Side-chain edits in a minibinder against Enterocin A Immunity

The starting design is an 87-residue helical minibinder that rests its first and third helices against the Enterocin A Immunity protein of Lactococcus. Structures and changes in binding are all computational predictions, and none has been checked by experiment.

Target sequence: MFKSKKNDEKKVEILNSIDKLLHQDVELTIDEKEILLKYKERIQNSKNIEFELIHLRNALLPFVISSKLSEPTLNFYKKIRCAVNTNCCR

Starting binder sequence: NIPAELFRVVRSILALINDLIDEIKESDDDDDIERWIRELEELRERIQQVAEEEVEEHGGHPEIVEVFRLLEENVDDIIDLLEDMSN

Predicted starting complex, target first:
């Protein structure tokens, strides 16, 4: 596998999505804010964001299961599930 | 609504997955890839066994089945990334 310009673009897109969630009018729960801030830092500092995206999915999953995510964060969770798999949303 | 016991098992599995991801990210050595794939395959089998037990106990409720599918998806995605690293 080789790293490409597409991977750098994916990193920027994910970080922008996190920033949108953190700065939107809809109030996030404390848990949502803590997770999003933690993984923003981890993703900014990581060479291989794909492993970080799986790590983030795992951190969000307990809140998905318990229905404790706001709708915008749940939609973000669904998007990052596809971001690791090249056959996204098939 | 997820039973508390199942929720604890799911959290245990997630912790194992994330610990392994951290280990993989810290390694520079391709020699470990086969070991990690084996560990992930064993974890997938455990997830399947737990899923079968929950179907027997709770009748295969769609939300519970989806939880296990999501856990398997996480494991499969890690395996795919490792296989891409080994070429």
């Amino acid at each position: 596998m080789f790293k490409s310009k597409k991977n750098d673009e994916k990193k920027v897109e994910i970080l922008n999505s996190i920033d949108k969630l953190l700065h939107q009018d809809v109030e996030l729960t404390i848990d949502e804010k803590e997770i999003l801030l933690k993984y923003k830092e981890r993703i900014q500092n990581s060479k291989n964001i794909e492993f970080e995206l799986i790590h983030l999915r795992n951190a969000l999953l307990p809140f998905v299961i318990s229905s404790k995510l706001s709708e915008p964060t749940l939609n973000f969770y669904k998007k990052i599930r596809c971001a690791v798999n090249t056959n996204c949303c098939r | 609504n997820i039973p508390a016991e199942l929720f604890r098992v799911v959290r245990s599995i997630l912790a194992l997955i994330n610990d392994l991801i951290d280990e993989i990210k810290e390694s520079d050595d391709d020699d470990d890839i086969e070991r990690w794939i084996r560990e992930l395959e064993e974890l997938r089998e455990r997830i399947q066994q737990v899923a079968e037990e929950e179907v027997e106990e709770h009748g295969g409720h769609p939300e519970i089945v989806e939880v296990f599918r999501l856990l398997e998806e996480n494991v499969d995605d890690i395996i795919d990334l490792l296989e891409d690293m080994s070429n």

The binder's first helix lays Phe7, Leu14, Ile21 and Ile24 along a helical stretch of the target that runs from Phe51 to Ile65. Between these nonpolar contacts, binder Asn18 hydrogen-bonds to target His55 and Asn58. The third helix covers target Ile54 and Leu61, and its Glu73 and Asp77 pair with target Arg81 and Arg57, respectively. Each variant carries edits to the binder and is compared with the parent, the best design up to that point.

R69I leaves predicted affinity about the same. Arg69, on the binder's third helix, sits near the like charge of target Arg81, while isoleucine makes no lasting contact with the target. Any repulsion between the arginines appears to cost little, and the parent is kept.

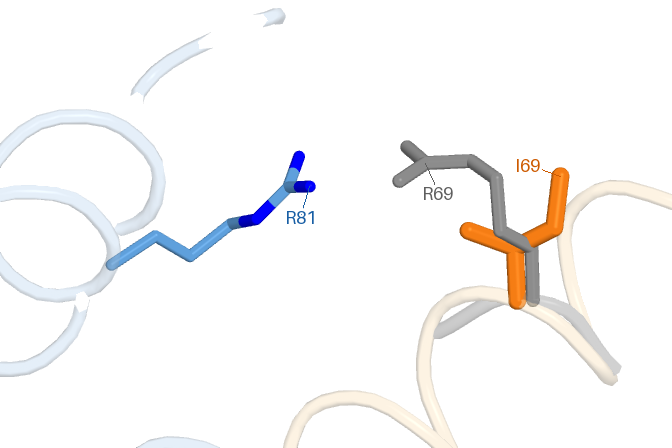
R69I is shown beside target Arg81, with the old side chain in gray, the new one in orange and the target in blue. Throughout, dashed lines are the polar contacts of just the one model drawn; the text goes by what most predictions agree on, which may be fewer bonds.

F7M/L70Q is predicted to bind better. On the first helix, Met7 lies against target Pro62 and Ile65, as phenylalanine did. On the third, Gln70 keeps the leucine's contacts with target Leu61 and Arg81 and adds a hydrogen bond to target Tyr77. Binder Glu66 also gains a salt bridge with target Arg81. Glutamine plausibly suits this partly polar patch, although the effects of the two edits cannot be separated. Both are carried forward in the new parent.

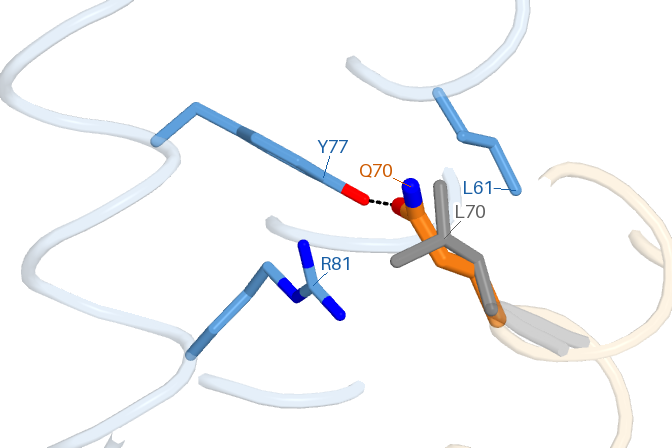
L70Q is shown with target Leu61, Tyr77 and Arg81.

N18L/L81F underperforms in silico by a wide margin. In the parent, binder Asn18 hydrogen-bonds to target His55 and Asn58, and binder Leu81 rests on target Glu50 and Phe51. Leucine cannot form those side-chain bonds, and phenylalanine needs more room. The variant cannot be placed reliably on the target, so its contacts and the share of each edit are unknown.

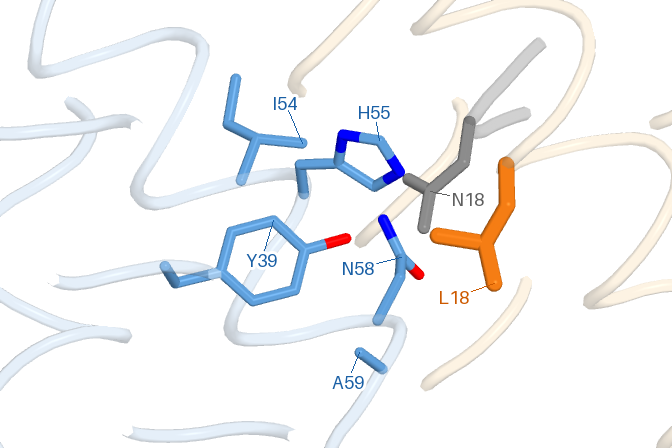
N18L is shown among target Tyr39, Ile54, His55, Asn58 and Ala59.

With L14Q/K25R, predicted affinity is lower. Gln14 forms hydrogen bonds with target Asn58 but gives up the leucine's contact with target Leu61. Arg25 keeps the salt bridge to target Glu52, loses the lysine's hydrogen bond to Ser46 and its packing on Phe51 and Glu52, and brings positive charge near target Arg42. Either the polar group on a nonpolar patch or the poorly placed charge could account for the decline.

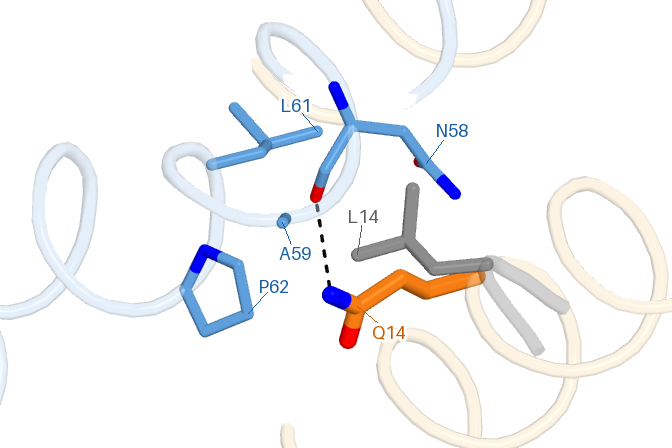
L14Q is shown with target Asn58, Ala59, Leu61 and Pro62.

I21F/D77I is predicted to bind much worse. The parent's Ile21 fits against target Phe51, Ile54 and His55, while its Asp77 touches target Ile54 and Val84 and pairs with Arg57. The edits enlarge a central side chain and remove a complementary charge. No dependable binding arrangement emerges, so contacts cannot show which matters more.

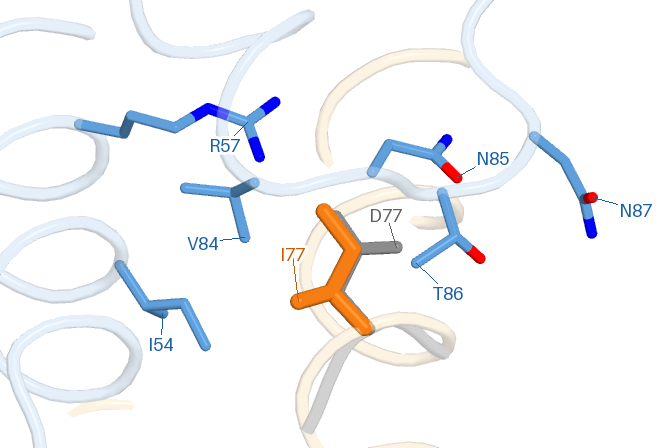
D77I is shown near target Ile54, Arg57, Val84, Asn85, Thr86 and Asn87.

E66D makes no appreciable difference to predicted binding. Aspartate is a methylene shorter than glutamate but still forms the salt bridge from the third helix to target Arg81. Either acid appears adequate, and the parent retains Glu66.

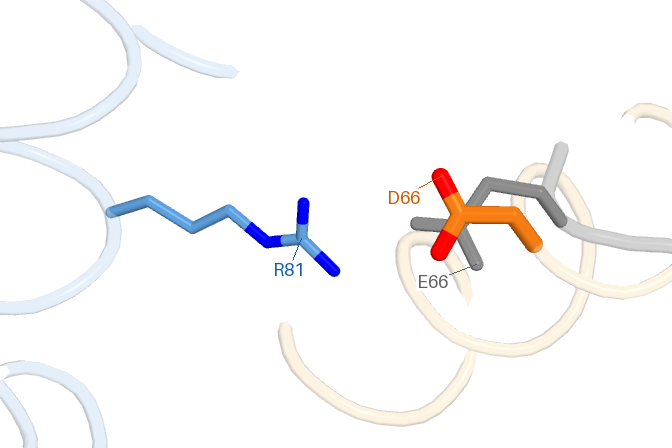
E66D is shown opposite target Arg81.

M7L/E73I performs about as well as the parent in silico. Leu7 covers target Pro62 and Ile65 as methionine does, and binder Val10 gains contact with target Ile65. Ile73 only grazes target Arg57, whereas glutamate formed salt bridges with target Arg57 and Arg81. Those bridges may contribute little, or the packing changes may offset their loss. Neither edit is adopted.

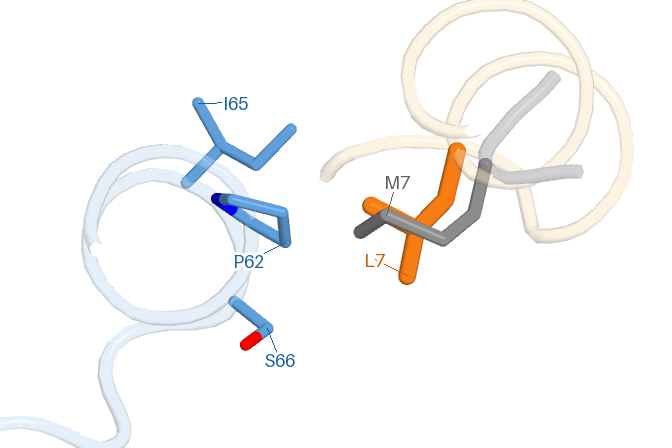
M7L is shown with target Pro62, Ile65 and Ser66.

For K25R/L82W, predicted affinity is much lower. Arg25 still touches target Phe51 and pairs with Glu52, but it again lacks the hydrogen bond to target Ser46 and approaches target Arg42. At position 82 on the third helix, leucine and tryptophan both make only marginal contact with target Phe51. The bulky indole might disturb the binder's own packing, but the contacts do not explain the size of the drop.

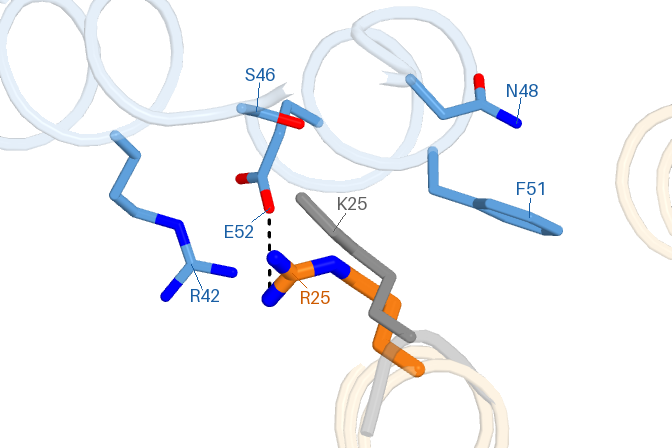
K25R is shown among target Arg42, Ser46, Asn48, Phe51 and Glu52.

R11L/I21F underperforms heavily in silico. Leu11, on the first helix, touches target Pro62 just as arginine did. Phe21 stays on target Phe51 and His55 but loses Ile54. Nearby, binder Asn18 loses its bond to the backbone of target His55 and its packing on Asn58, and binder Asp22 loses its salt bridge to target Arg42. This pattern suggests that the ring displaces its neighbors, though a contribution from R11L cannot be excluded.

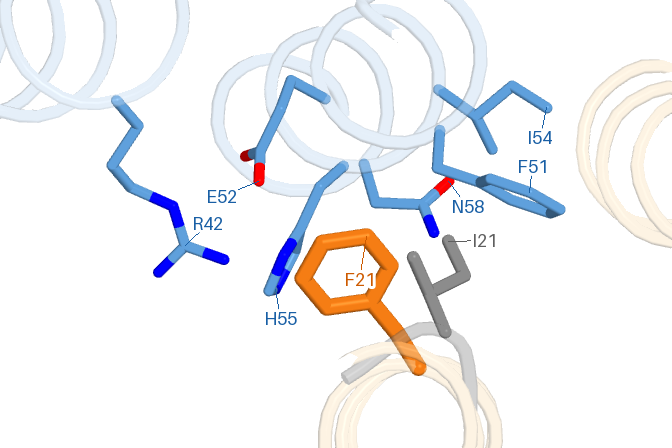
I21F is shown with target Arg42, Phe51, Glu52, Ile54, His55 and Asn58.

N18F is predicted to bind worse. The ring lies against target His55 and Asn58 and extends to Ala59, but all the hydrogen bonds made by asparagine disappear. Binder Lys25 also loses its bond to target Ser46. The added nonpolar contact apparently does not compensate for leaving polar target groups without a partner, which is consistent with the earlier variant containing N18L.

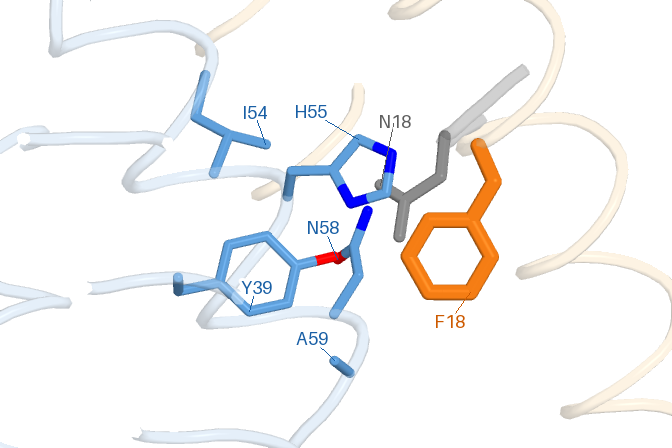
N18F is shown among target Tyr39, Ile54, His55, Asn58 and Ala59.

K25F also underperforms in silico. Phenylalanine preserves the packing on target Phe51 and Glu52 but can form neither the salt bridge to Glu52 nor the hydrogen bond to Ser46. Binder Asn18 and Asp22 each lose a hydrogen bond to target His55 as well. Together with the arginine variants, this suggests that the site favors lysine's combination of a slender chain and a compact charged tip.

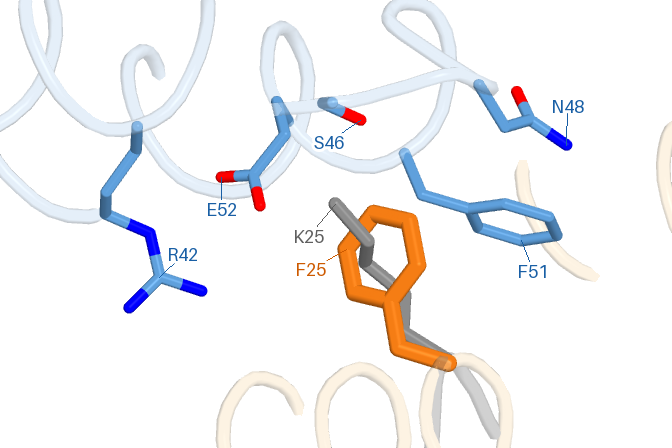
K25F is shown among target Arg42, Ser46, Asn48, Phe51 and Glu52.

With I17Y, predicted affinity is far lower. Ile17, on the first helix, only brushes target Asn58, and tyrosine gets no more contact. Meanwhile binder Arg11 leaves target Pro62, and binder Asn18 loses its bond to the backbone of target His55 and its packing on Asn58. The rigid ring probably fits poorly here and shifts the helix.

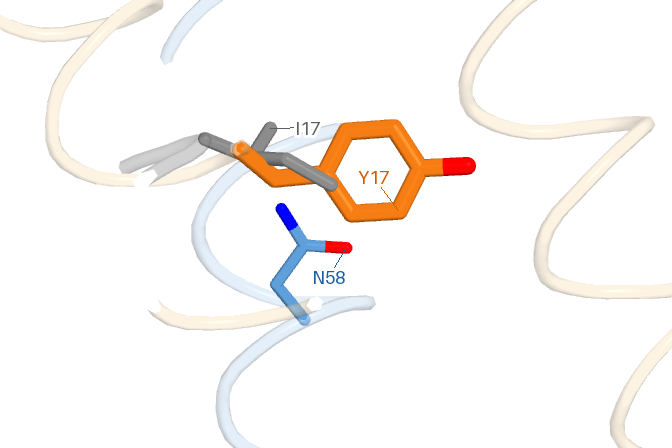
I17Y is shown beside target Asn58.

I2Y/E73W is predicted to bind worse. In the binder's N-terminal loop, Ile2 touches target Ile65, but tyrosine holds no stable contact. Trp73 exchanges the salt bridges with target Arg57 and Arg81 for packing on target Cys88. Since the variant containing E73I lost the same bridges without a net penalty, the lost loop contact or the bulk of tryptophan may matter more.

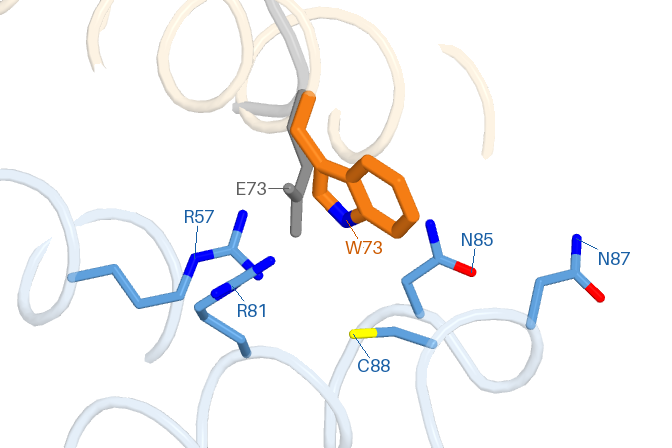
E73W is shown with target Arg57, Arg81, Asn85, Asn87 and Cys88.

I17M outperforms the parent in silico. Methionine packs against target Asn58, which isoleucine scarcely reaches, and binder Leu71 gains contact with target Leu61. That Leu71 contact also appears in several variants with lower predicted affinity, so it is unlikely to be the whole explanation. A flexible, unbranched chain seems able to fill space that the tyrosine ring could not use. The edit is carried forward, and this variant becomes the parent.

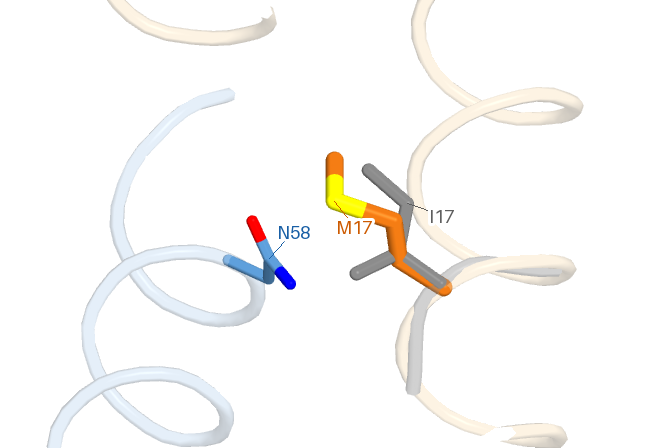
I17M is shown beside target Asn58.

D84Q has essentially no effect on predicted affinity. Neither aspartate nor glutamine keeps a contact with the target from this position near the end of the third helix, so removing the charge appears immaterial. The parent stays as it is.

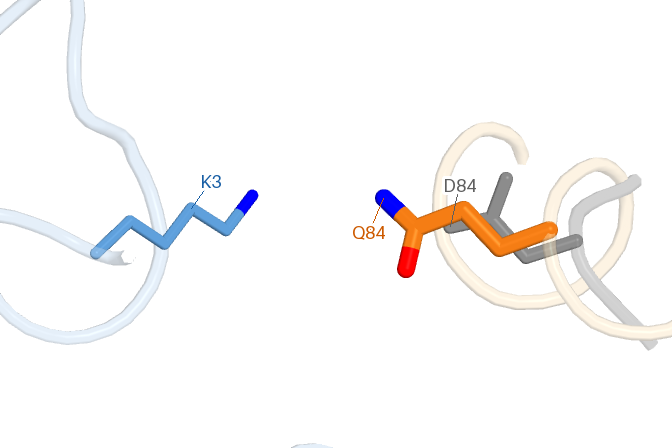
D84Q is shown with target Lys3.

L14F/D77N is predicted to bind far worse. Phe14 touches target Asn58 and Pro62 but, like glutamine before it, misses Leu61. Asn77 remains on target Ile54 while losing the salt bridge to Arg57 and the contact with Val84. Binder Asn18 also loses its hydrogen bonds to target His55. Both helices lose interactions, and the decline cannot be assigned to either edit alone.

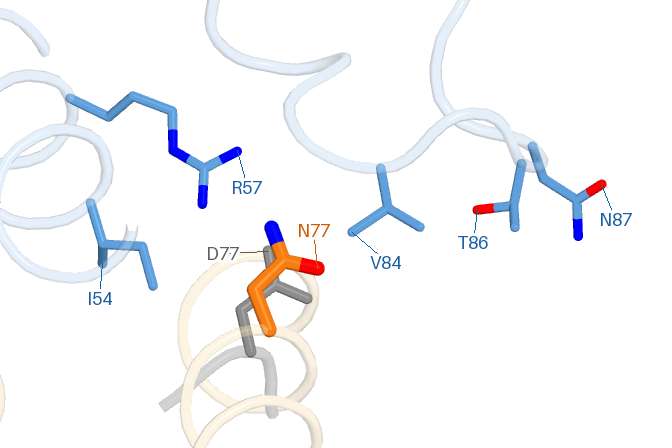
D77N is shown with target Ile54, Arg57, Val84, Thr86 and Asn87.

I21F on its own gives much lower predicted affinity. The ring touches target Phe51, Ile54 and His55, the same residues as isoleucine. However, binder Met17 comes away from target Asn58, and binder Asn18 loses its packing on target His55 and its bond to that residue's backbone. Phenylalanine is probably too large to let the neighboring residues seat properly, an interpretation that fits both earlier variants containing it.

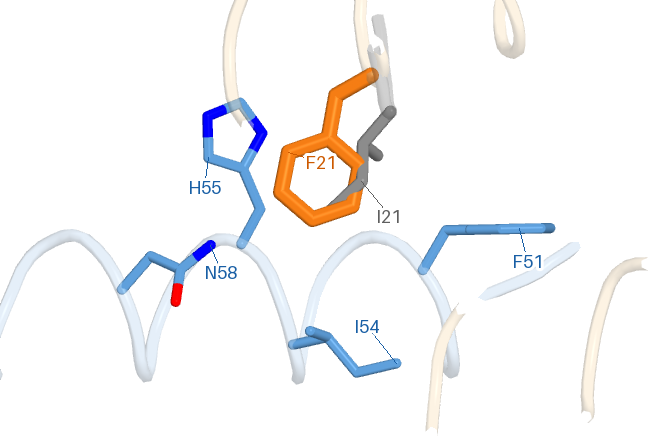
I21F is shown with target Phe51, Ile54, His55 and Asn58.

For E26A, predicted binding is about level with the parent's. This first-helix position has no persistent target contact as either glutamate or alanine, which probably explains why shortening it matters so little. The edit is not retained.

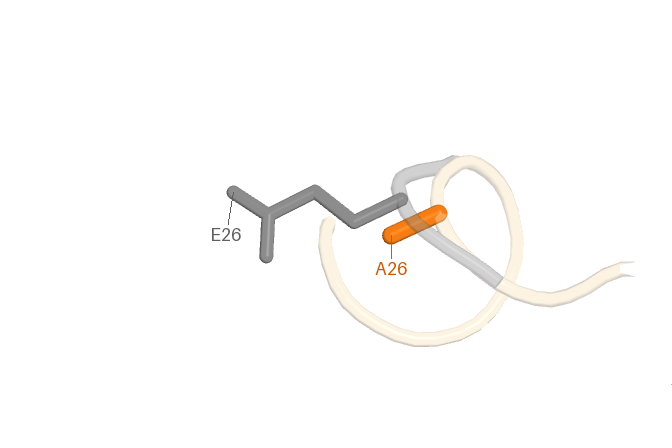
E26A is shown with no target residue close enough to be drawn.

The best design overall carries F7M/I17M/L70Q. It is predicted to bind much better than the starting design, and its interface is modelled with confidence.

Final binder sequence: NIPAELMRVVRSILALMNDLIDEIKESDDDDDIERWIRELEELRERIQQVAEEEVEEHGGHPEIVEVFRQLEENVDDIIDLLEDMSN

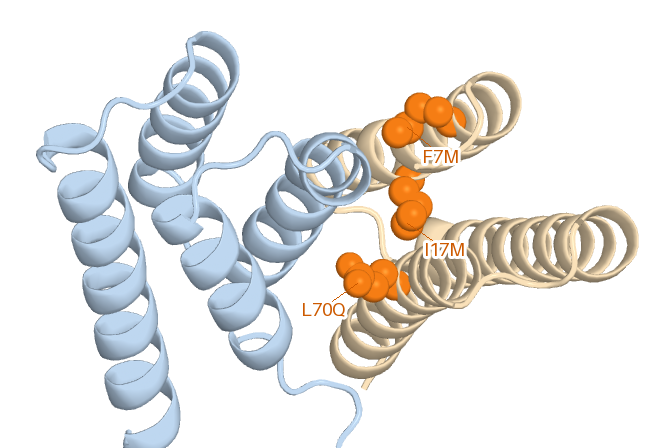
The final complex is shown with the target in pale blue, the binder in pale orange and the side chains that differ from the start as orange spheres.

Against this target, the predictions favor a close-fitting first helix with aliphatic side chains around a polar center. Binder Ile21 suits the surface formed by target Phe51, Ile54 and His55, and flexible Met17 reaches target Asn58. Between them, binder Asn18 supplies hydrogen bonds to target His55 and Asn58, while binder Lys25 packs on target Phe51 and pairs with Glu52. Each of these preferences is supported by a single-edit variant.

Paired edits give less direct support for binder Leu14 over target Leu61 and Pro62, a negative charge at binder position 77 opposite target Arg57, and Gln70 as a hydrogen-bond partner for target Tyr77. Methionine or leucine appears to serve at binder position 7, and either acid at 66, while positions 26, 69 and 84 tolerate the edits tried. The predictions disfavor aromatic rings at binder positions 17, 18, 21 and 25, and more generally any added bulk or lost polarity that disrupts the hydrogen bonds around target His55 and Asn58.